Reading a Nanobody Interface on a Gamma-Butyrobetaine Hydroxylase-Like Domain

The surface we are looking at joins a strand near the start of the target chain with a later stretch of strand and loop. It belongs to a gamma-butyrobetaine hydroxylase-like N-terminal domain-containing protein from Ignavibacteria, and the binder covering it is a nanobody. Every structure and outcome here is computed, and none has been checked by experiment.

The target sequence: MLPITIKVKEGKFLFVEWDDKTTNAIKLKNLRHFCPCASCKSDREQYSKSYIPIFNDDQVTLSDIEVIGHYAVKIIWKDGHAAGIYEFGFLKQLSDKNQK

The starting nanobody: QVQLVESGGGLVQAGGSLRLSCAASGSDLKATEDGWYRQAPGKQRDFLAVIDKDGTTEYADSVKGRFTISRDNAKNTAYLQMNSLKVEDTAVYYCAAYFSGGTIELYWGQGTQVTVSS

This is the structural model for those sequences.
Amino acid sequence: MLPITIKVKEGKFLFVEWDDKTTNAIKLKNLRHFCPCASCKSDREQYSKSYIPIFNDDQVTLSDIEVIGHYAVKIIWKDGHAAGIYEFGFLKQLSDKNQK
Amino acid sequence: QVQLVESGGGLVQAGGSLRLSCAASGSDLKATEDGWYRQAPGKQRDFLAVIDKDGTTEYADSVKGRFTISRDNAKNTAYLQMNSLKVEDTAVYYCAAYFSGGTIELYWGQGTQVTVSS
């Protein structure tokens, strides 16, 4: 499953259109909260399930987004965090969790 | 609007070689990722190879060592060199490319037929 279009909408959402014609909107704060890099994973494992992170604006503003090898995107945040490689399957999973 | 056009397909004997080209037009932006796929009759489209803007490549196991993806940034063109072709390589070959210019967008070519005869 490949994304056809990826763009930021309203400064708040990553909008993804998939090749099966479904579309998803992912809140940027959720995209940051569930960053799959080792540091972010470790941080989440240390907190309770009810933890709700508070991000400053730079932590949830995209600076850039790159496709990696037709299987993932790399997200570069305005605060300089750029360690997250979001596989397309994970990106789809993340939108399903937040849209259902 | 970006258009991708494949060329270089045709009929070739088993053991032979073909070079496919994928030329992009309709944008001043260069592709950030180029990939090749193929679809045999009655089968799903299969990933073959990808090259990123830095020249890093990945290949499907079925073609590794026989196929080589490359890119000419000046021509905005990707290539697939196919060597040691087998009858099972017979398929329609598609290029796909991601472009970035504020929005990430995927474009596909129309496909080019490759037929490998024994």

Numbering runs sequentially along each chain, with no antibody scheme. At the outset, the binder's CDR3 lies along the early strand, where its I104 and L106 form backbone hydrogen bonds with target I6 and I4. Its CDR1, CDR2 and framework meet the later stretch around target G69 and H70. Each variant is built on the baseline, the best design so far, and compared with it.

1. We begin with I to Y at position 104 and L to W at position 106, and predicted binding deteriorates sharply. These CDR3 residues pair with the target's early strand, and their side chains rest on nonpolar neighbours, including target I6, V67, L2 and I4. The variant has no reliable pose, so crowding by the rings is only a plausible explanation.

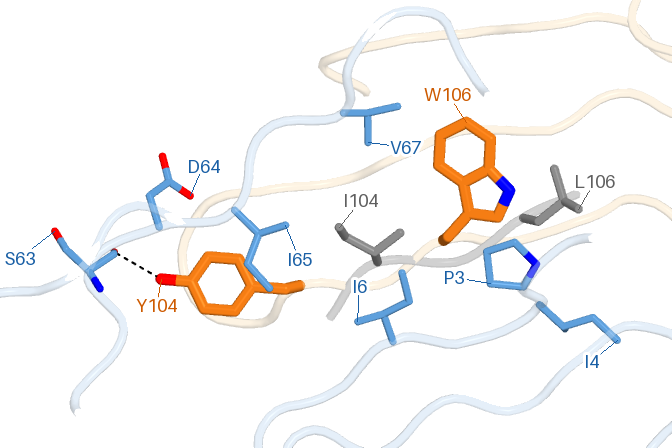
I to Y at position 104 and L to W at position 106 near target I4, I6 and V67, with old side chains gray, new ones orange and target residues blue. These views use one predicted model apiece and draw its polar contacts as dashes; only those that persist from model to model count as bonds in the text.

2. After G to S at position 35 and Y to F at position 98, predicted affinity is reduced. The binder's Y98, in CDR3, hydrogen-bonds to the backbone of target P3 and lies against P3, V67 and H70. F lacks the hydroxyl and keeps only V67, although binder L106 picks up P3. In CDR1, G35 grazes target H70, while S makes no lasting contact. The missing hydroxyl is a likely cause, but it is not tested alone.

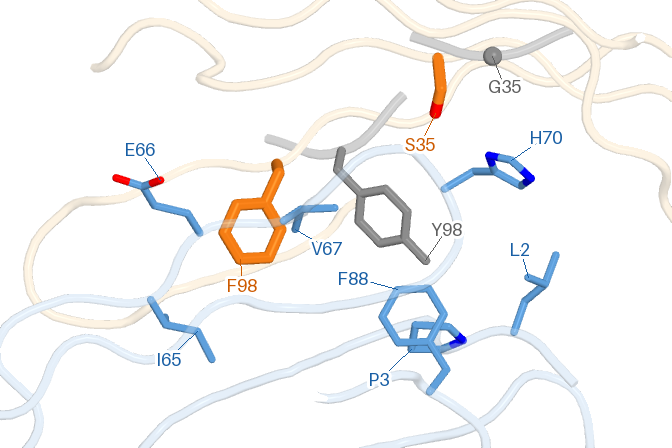
Y to F at position 98 and G to S at position 35, with target P3, V67 and H70.

3. Consider S to Y at position 100 and E to Q at position 105, both in CDR3. Predicted affinity is raised, and this becomes the baseline. Where S hardly reaches target I65, Y covers E66 and V67 and hydrogen-bonds to the V67 backbone. Where E only brushes the early strand, the amide of Q bonds to target T5 and the I4 backbone. Both replacements turn marginal positions into working ones, so either may contribute.

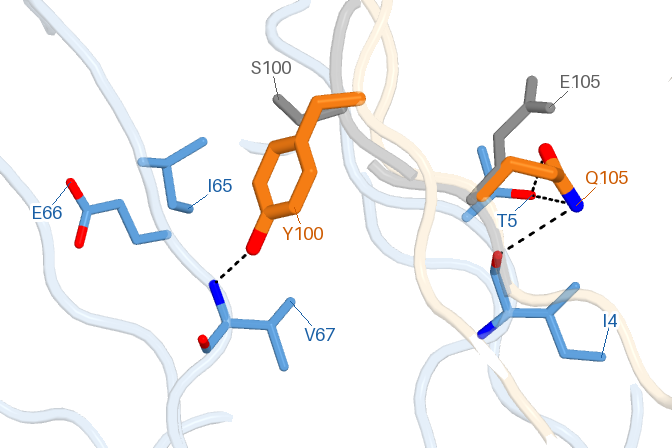
S to Y at position 100 and E to Q at position 105, with target I4, T5, E66 and V67.

4. A quick look at V to R at position 50 and Y to R at position 98: they seem to hurt predicted binding badly. The binder's V50, in CDR2, sits against target G69 and H70, and Y98 spans P3 and V67. No trustworthy pose emerges, but long, charged side chains probably suit these largely nonpolar contacts poorly.

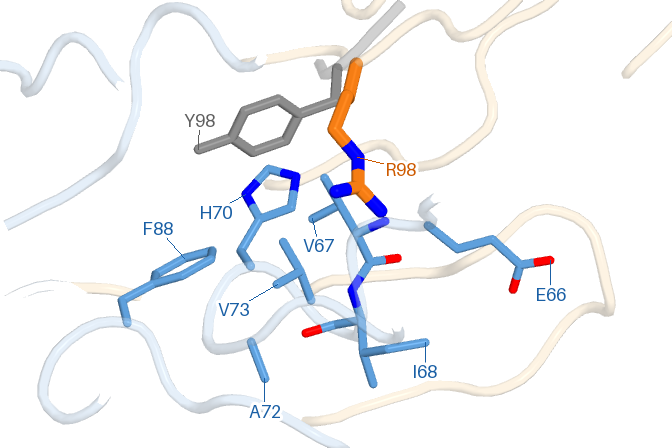
Y to R at position 98, laid onto the earlier design's pose, near target V67, I68 and H70.

5. Think of D to S at position 54 with I to L at position 104 as a predicted upgrade to binding, and we carry both forward. Position 54, in CDR2, has no steady target contact before or after. L104 keeps the backbone pairing and the packing on target I6 and V67, but lets go of I65. Target H70 changes partners, losing contacts with binder E33, Y37 and V50 while gaining F47 and a hydrogen bond from E58. Binder Y100 also reaches target D64. The gain may come from this resettling, since the local contacts do not explain it.

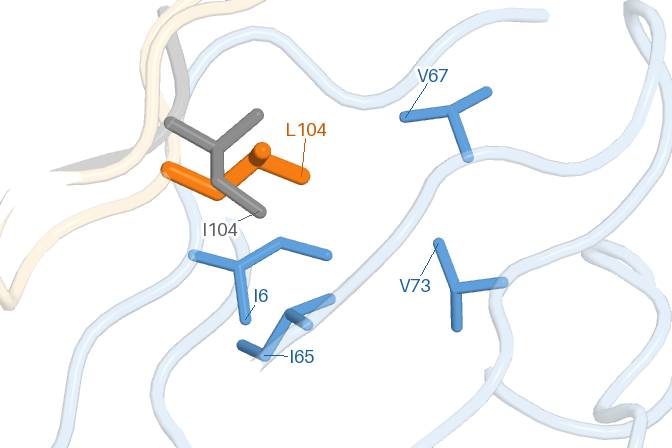
I to L at position 104, among target I6, I65, V67 and V73.

6. Once we take T to W at position 32 and T to W at position 103, binding is expected to decrease greatly. In CDR1, T32 skims target I65 through V67, whereas W finds no stable contact. In CDR3, W103 rests on target K7 just as T does. The extra bulk finds no new partner, and binder E58 loses its bond to target H70.

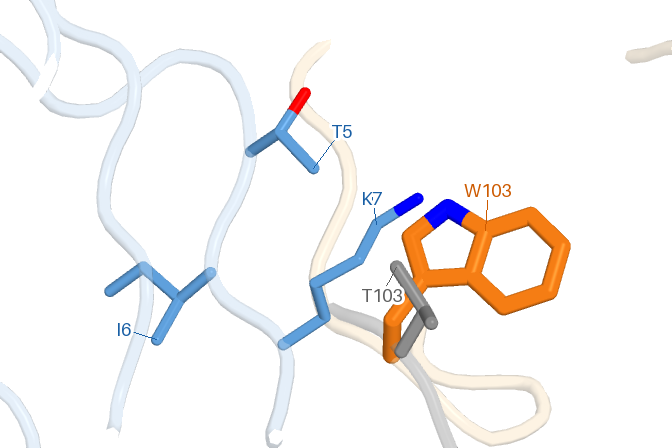
T to W at position 103, beside target T5, I6 and K7.

7. Next come G to Y at position 102 and Q to F at position 105, and predicted binding deteriorates severely. F lies on target T5 but cannot make the hydrogen bonds that Q offers to T5 and I4. Y102 only grazes target K7, where G makes no steady contact. Losing those bonds may matter, as may losing a flexible glycine from CDR3.

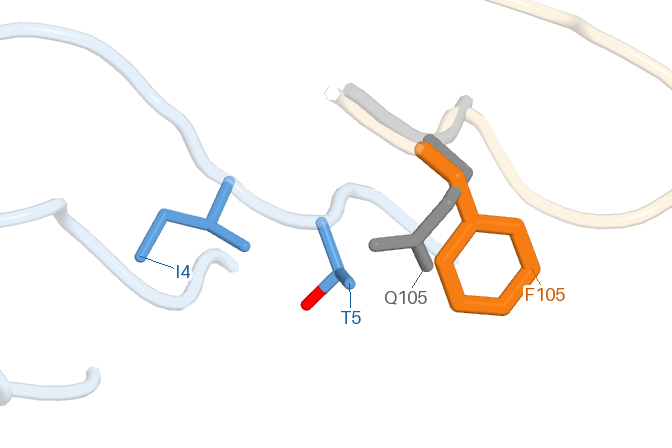
Q to F at position 105, beside target I4 and T5.

8. After E to Y at position 58 and L to M at position 106, predicted affinity is essentially unchanged, and the baseline stays. In CDR2, Y58 trades the hydrogen bond to target H70 for packing on G69. M106 keeps the backbone pairing and packing with target I4 but loses L2, while binder L104 gains target I65. These exchanges may simply balance.

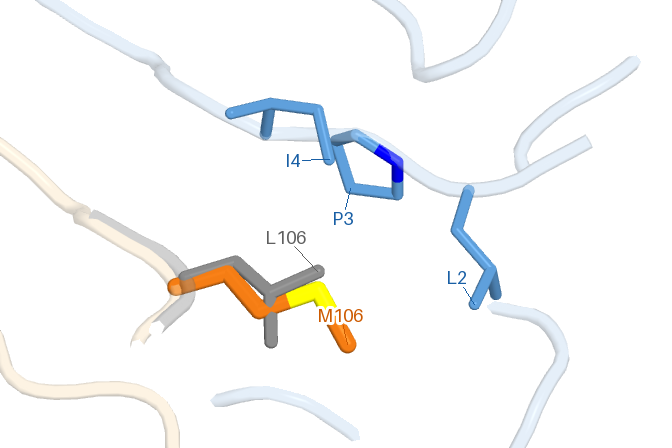
L to M at position 106, with target L2, P3 and I4.

9. Consider Y to I at position 100 and L to F at position 104. Predicted affinity is lowered by a wide margin. By now the binder's Y100 lies on target D64 and I65, which I scarcely reaches. F104 keeps the backbone pairing and adds target I65 and V73, so touching more residues does not ensure a better design. The lost ring at 100, the added ring at 104, or both could be responsible.

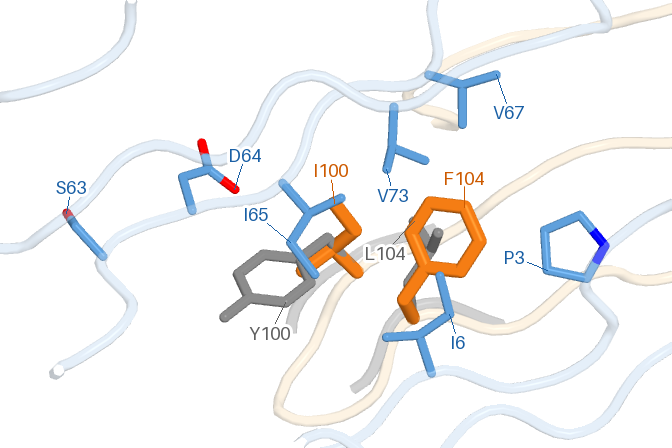
L to F at position 104 and Y to I at position 100, with target I6, D64, I65 and V73.

10. At a glance, L to F at position 104 with L to Y at position 106 seems to do predicted binding serious harm. The two leucines hold the binder against target L2, I4, I6 and V67, and without them no dependable pose appears. As in the first variant, a pair of rings may be too bulky for the strand pairing.

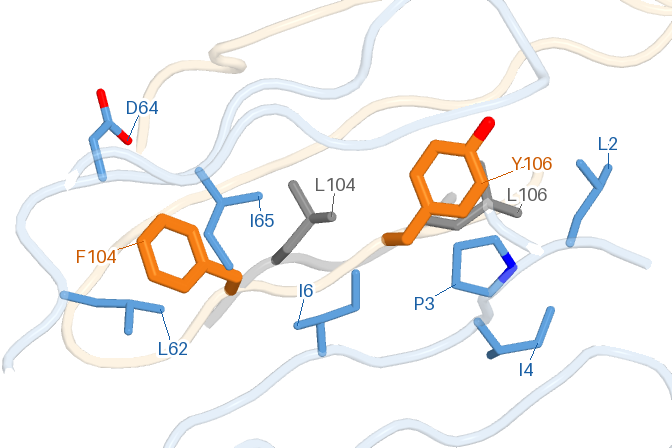
L to F at position 104 and L to Y at position 106, with target L2, I4 and I6.

11. Think of E to D at position 58 with Q to R at position 105 as a predicted downgrade. D keeps the charge but is shorter, and the bond to target H70 fades to a glancing touch. R leans on target T5 without Q's hydrogen bonds to T5 and I4. Reach and geometry apparently matter more than polarity alone.

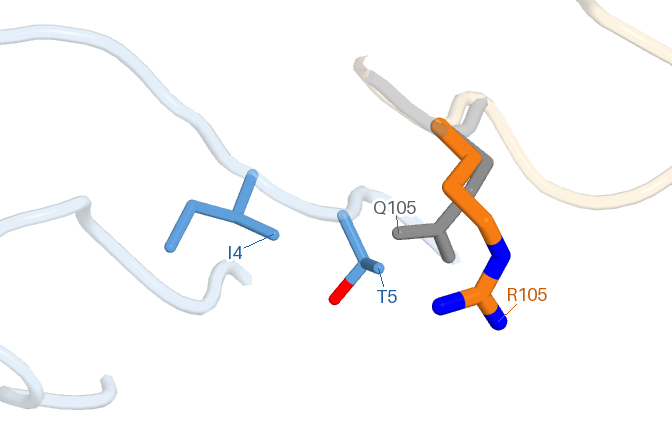
Q to R at position 105, beside target I4 and T5.

12. With Y to W at position 98 and Y to S at position 100, binding is expected to decrease markedly. W98 still covers target P3 and V67 but loses the bond to the P3 backbone. S100 gives up target D64 and I65, and binder E58 lets go of target H70. Both replacements remove something, so we cannot divide the blame.

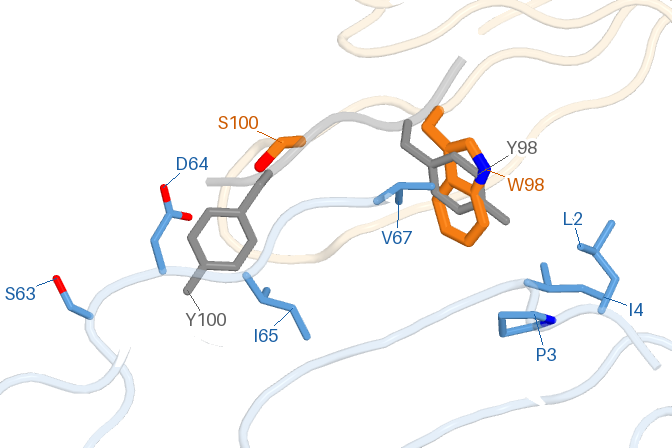
Y to W at position 98 and Y to S at position 100, with target P3, D64, I65 and V67.

13. Now take T to Q at position 32 and Y to W at position 100. Predicted binding improves, and this becomes the baseline. Q reaches farther than T, hydrogen-bonding to the backbone of target I65 and V67 and lying against E66. W retains the packing on target D64 and I65 and adds a hydrogen bond to D64, presumably through its ring NH. Binder Q105 also settles onto target T5. Both replacements plausibly help by satisfying polar groups along the later strand.

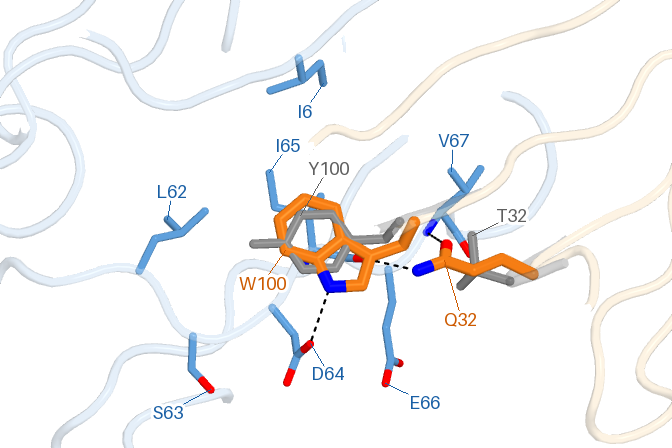
Y to W at position 100 and T to Q at position 32, along target D64, I65, E66 and V67.

14. After Y to K at position 98 and Q to N at position 105, predicted affinity is greatly reduced. The binder's Y98 and Q105 normally bond to target P3, I4 and T5. K has no ring and N has less reach, which could loosen that hold, but there is no credible pose to confirm it.

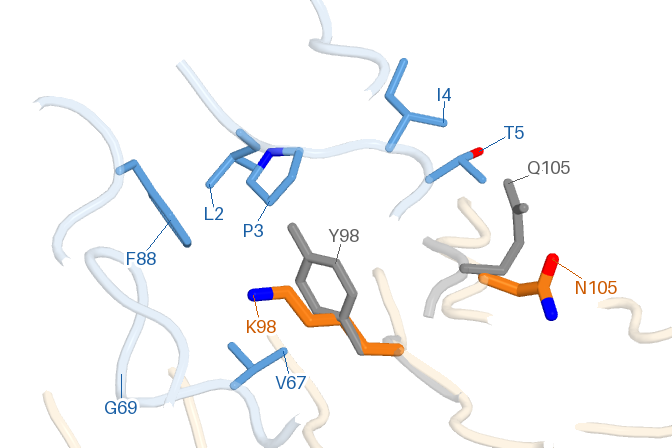
Y to K at position 98 and Q to N at position 105, laid onto the earlier design's pose, with target P3, I4, T5 and V67.

15. Consider E to L at position 58 and L to Y at position 104. Predicted affinity is lowered substantially. L58 cannot hydrogen-bond to target H70 and hardly meets it. Y104 keeps its pairing and adds packing and a hydrogen bond at target I65, but binder Q32 and W100 lose their hydrogen bonds to the later strand. The ring may be displacing its neighbours.

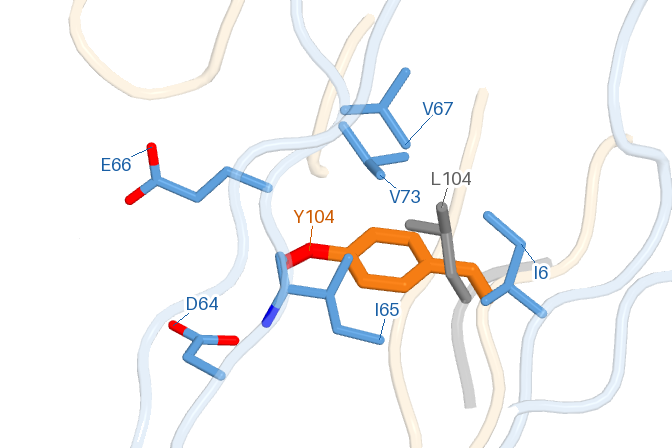
L to Y at position 104, with target I6, D64, I65 and V67.

16. A quick look at E to D at position 33 and L to I at position 104: they seem very damaging to predicted binding. In CDR1, D33 keeps the bond to the target G69 backbone but shifts its packing from V67 and G69 to H70. I104 regains target I65. Target H70 leaves binder F47 and E58 for Y37, V50 and Y98, and binder Q32 loses its bond to target V67. This largely reverses the resettling in variant 5, hinting that L at 104 supports it, though neither replacement is isolated.

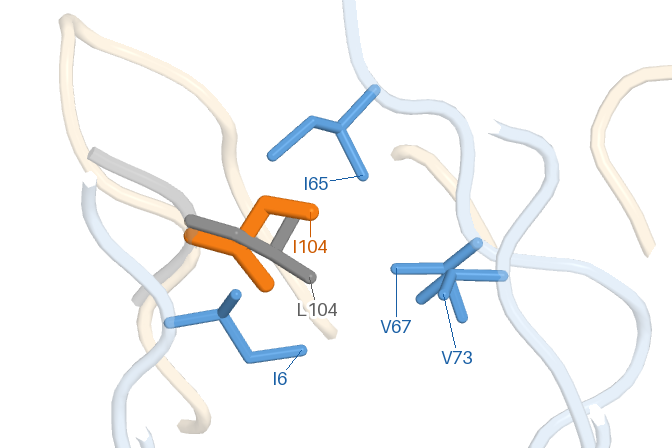
L to I at position 104, among target I6, I65, V67 and V73.

The best design is variant 13, which has a confidently modelled interface and is predicted to bind far better than the start. It carries Q32, S54, W100, L104 and Q105.

Its sequence: QVQLVESGGGLVQAGGSLRLSCAASGSDLKAQEDGWYRQAPGKQRDFLAVIDKSGTTEYADSVKGRFTISRDNAKNTAYLQMNSLKVEDTAVYYCAAYFWGGTLQLYWGQGTQVTVSS

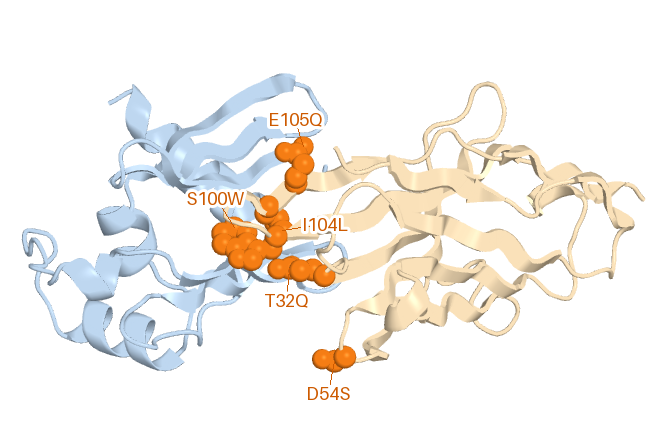
The whole final complex, with the target pale blue, the binder pale orange and the side chains that differ from the start as orange spheres.

So what does this target want? Remembering that every replacement comes paired with another, the predictions favor a CDR3 that pairs its backbone with target I4 and I6. They favor leucine at binder positions 104 and 106, with methionine apparently tolerated at 106. Between them, Q105 supplies an amide for target I4 and T5, while Y98 offers a ring and a hydroxyl to target P3.

Along the later stretch, they favor a large aromatic at binder position 100, with W bonding to target D64, and Q32 reaching the backbone of target I65 and V67. Binder E33 holds target G69, and F47 and E58 meet target H70, though the E58 bond appears exchangeable for other packing.

The predictions argue against rings at binder positions 104 and 106, giving up the tyrosine at 98 or the glutamine at 105, shrinking 100, and adding bulk that finds no new partner.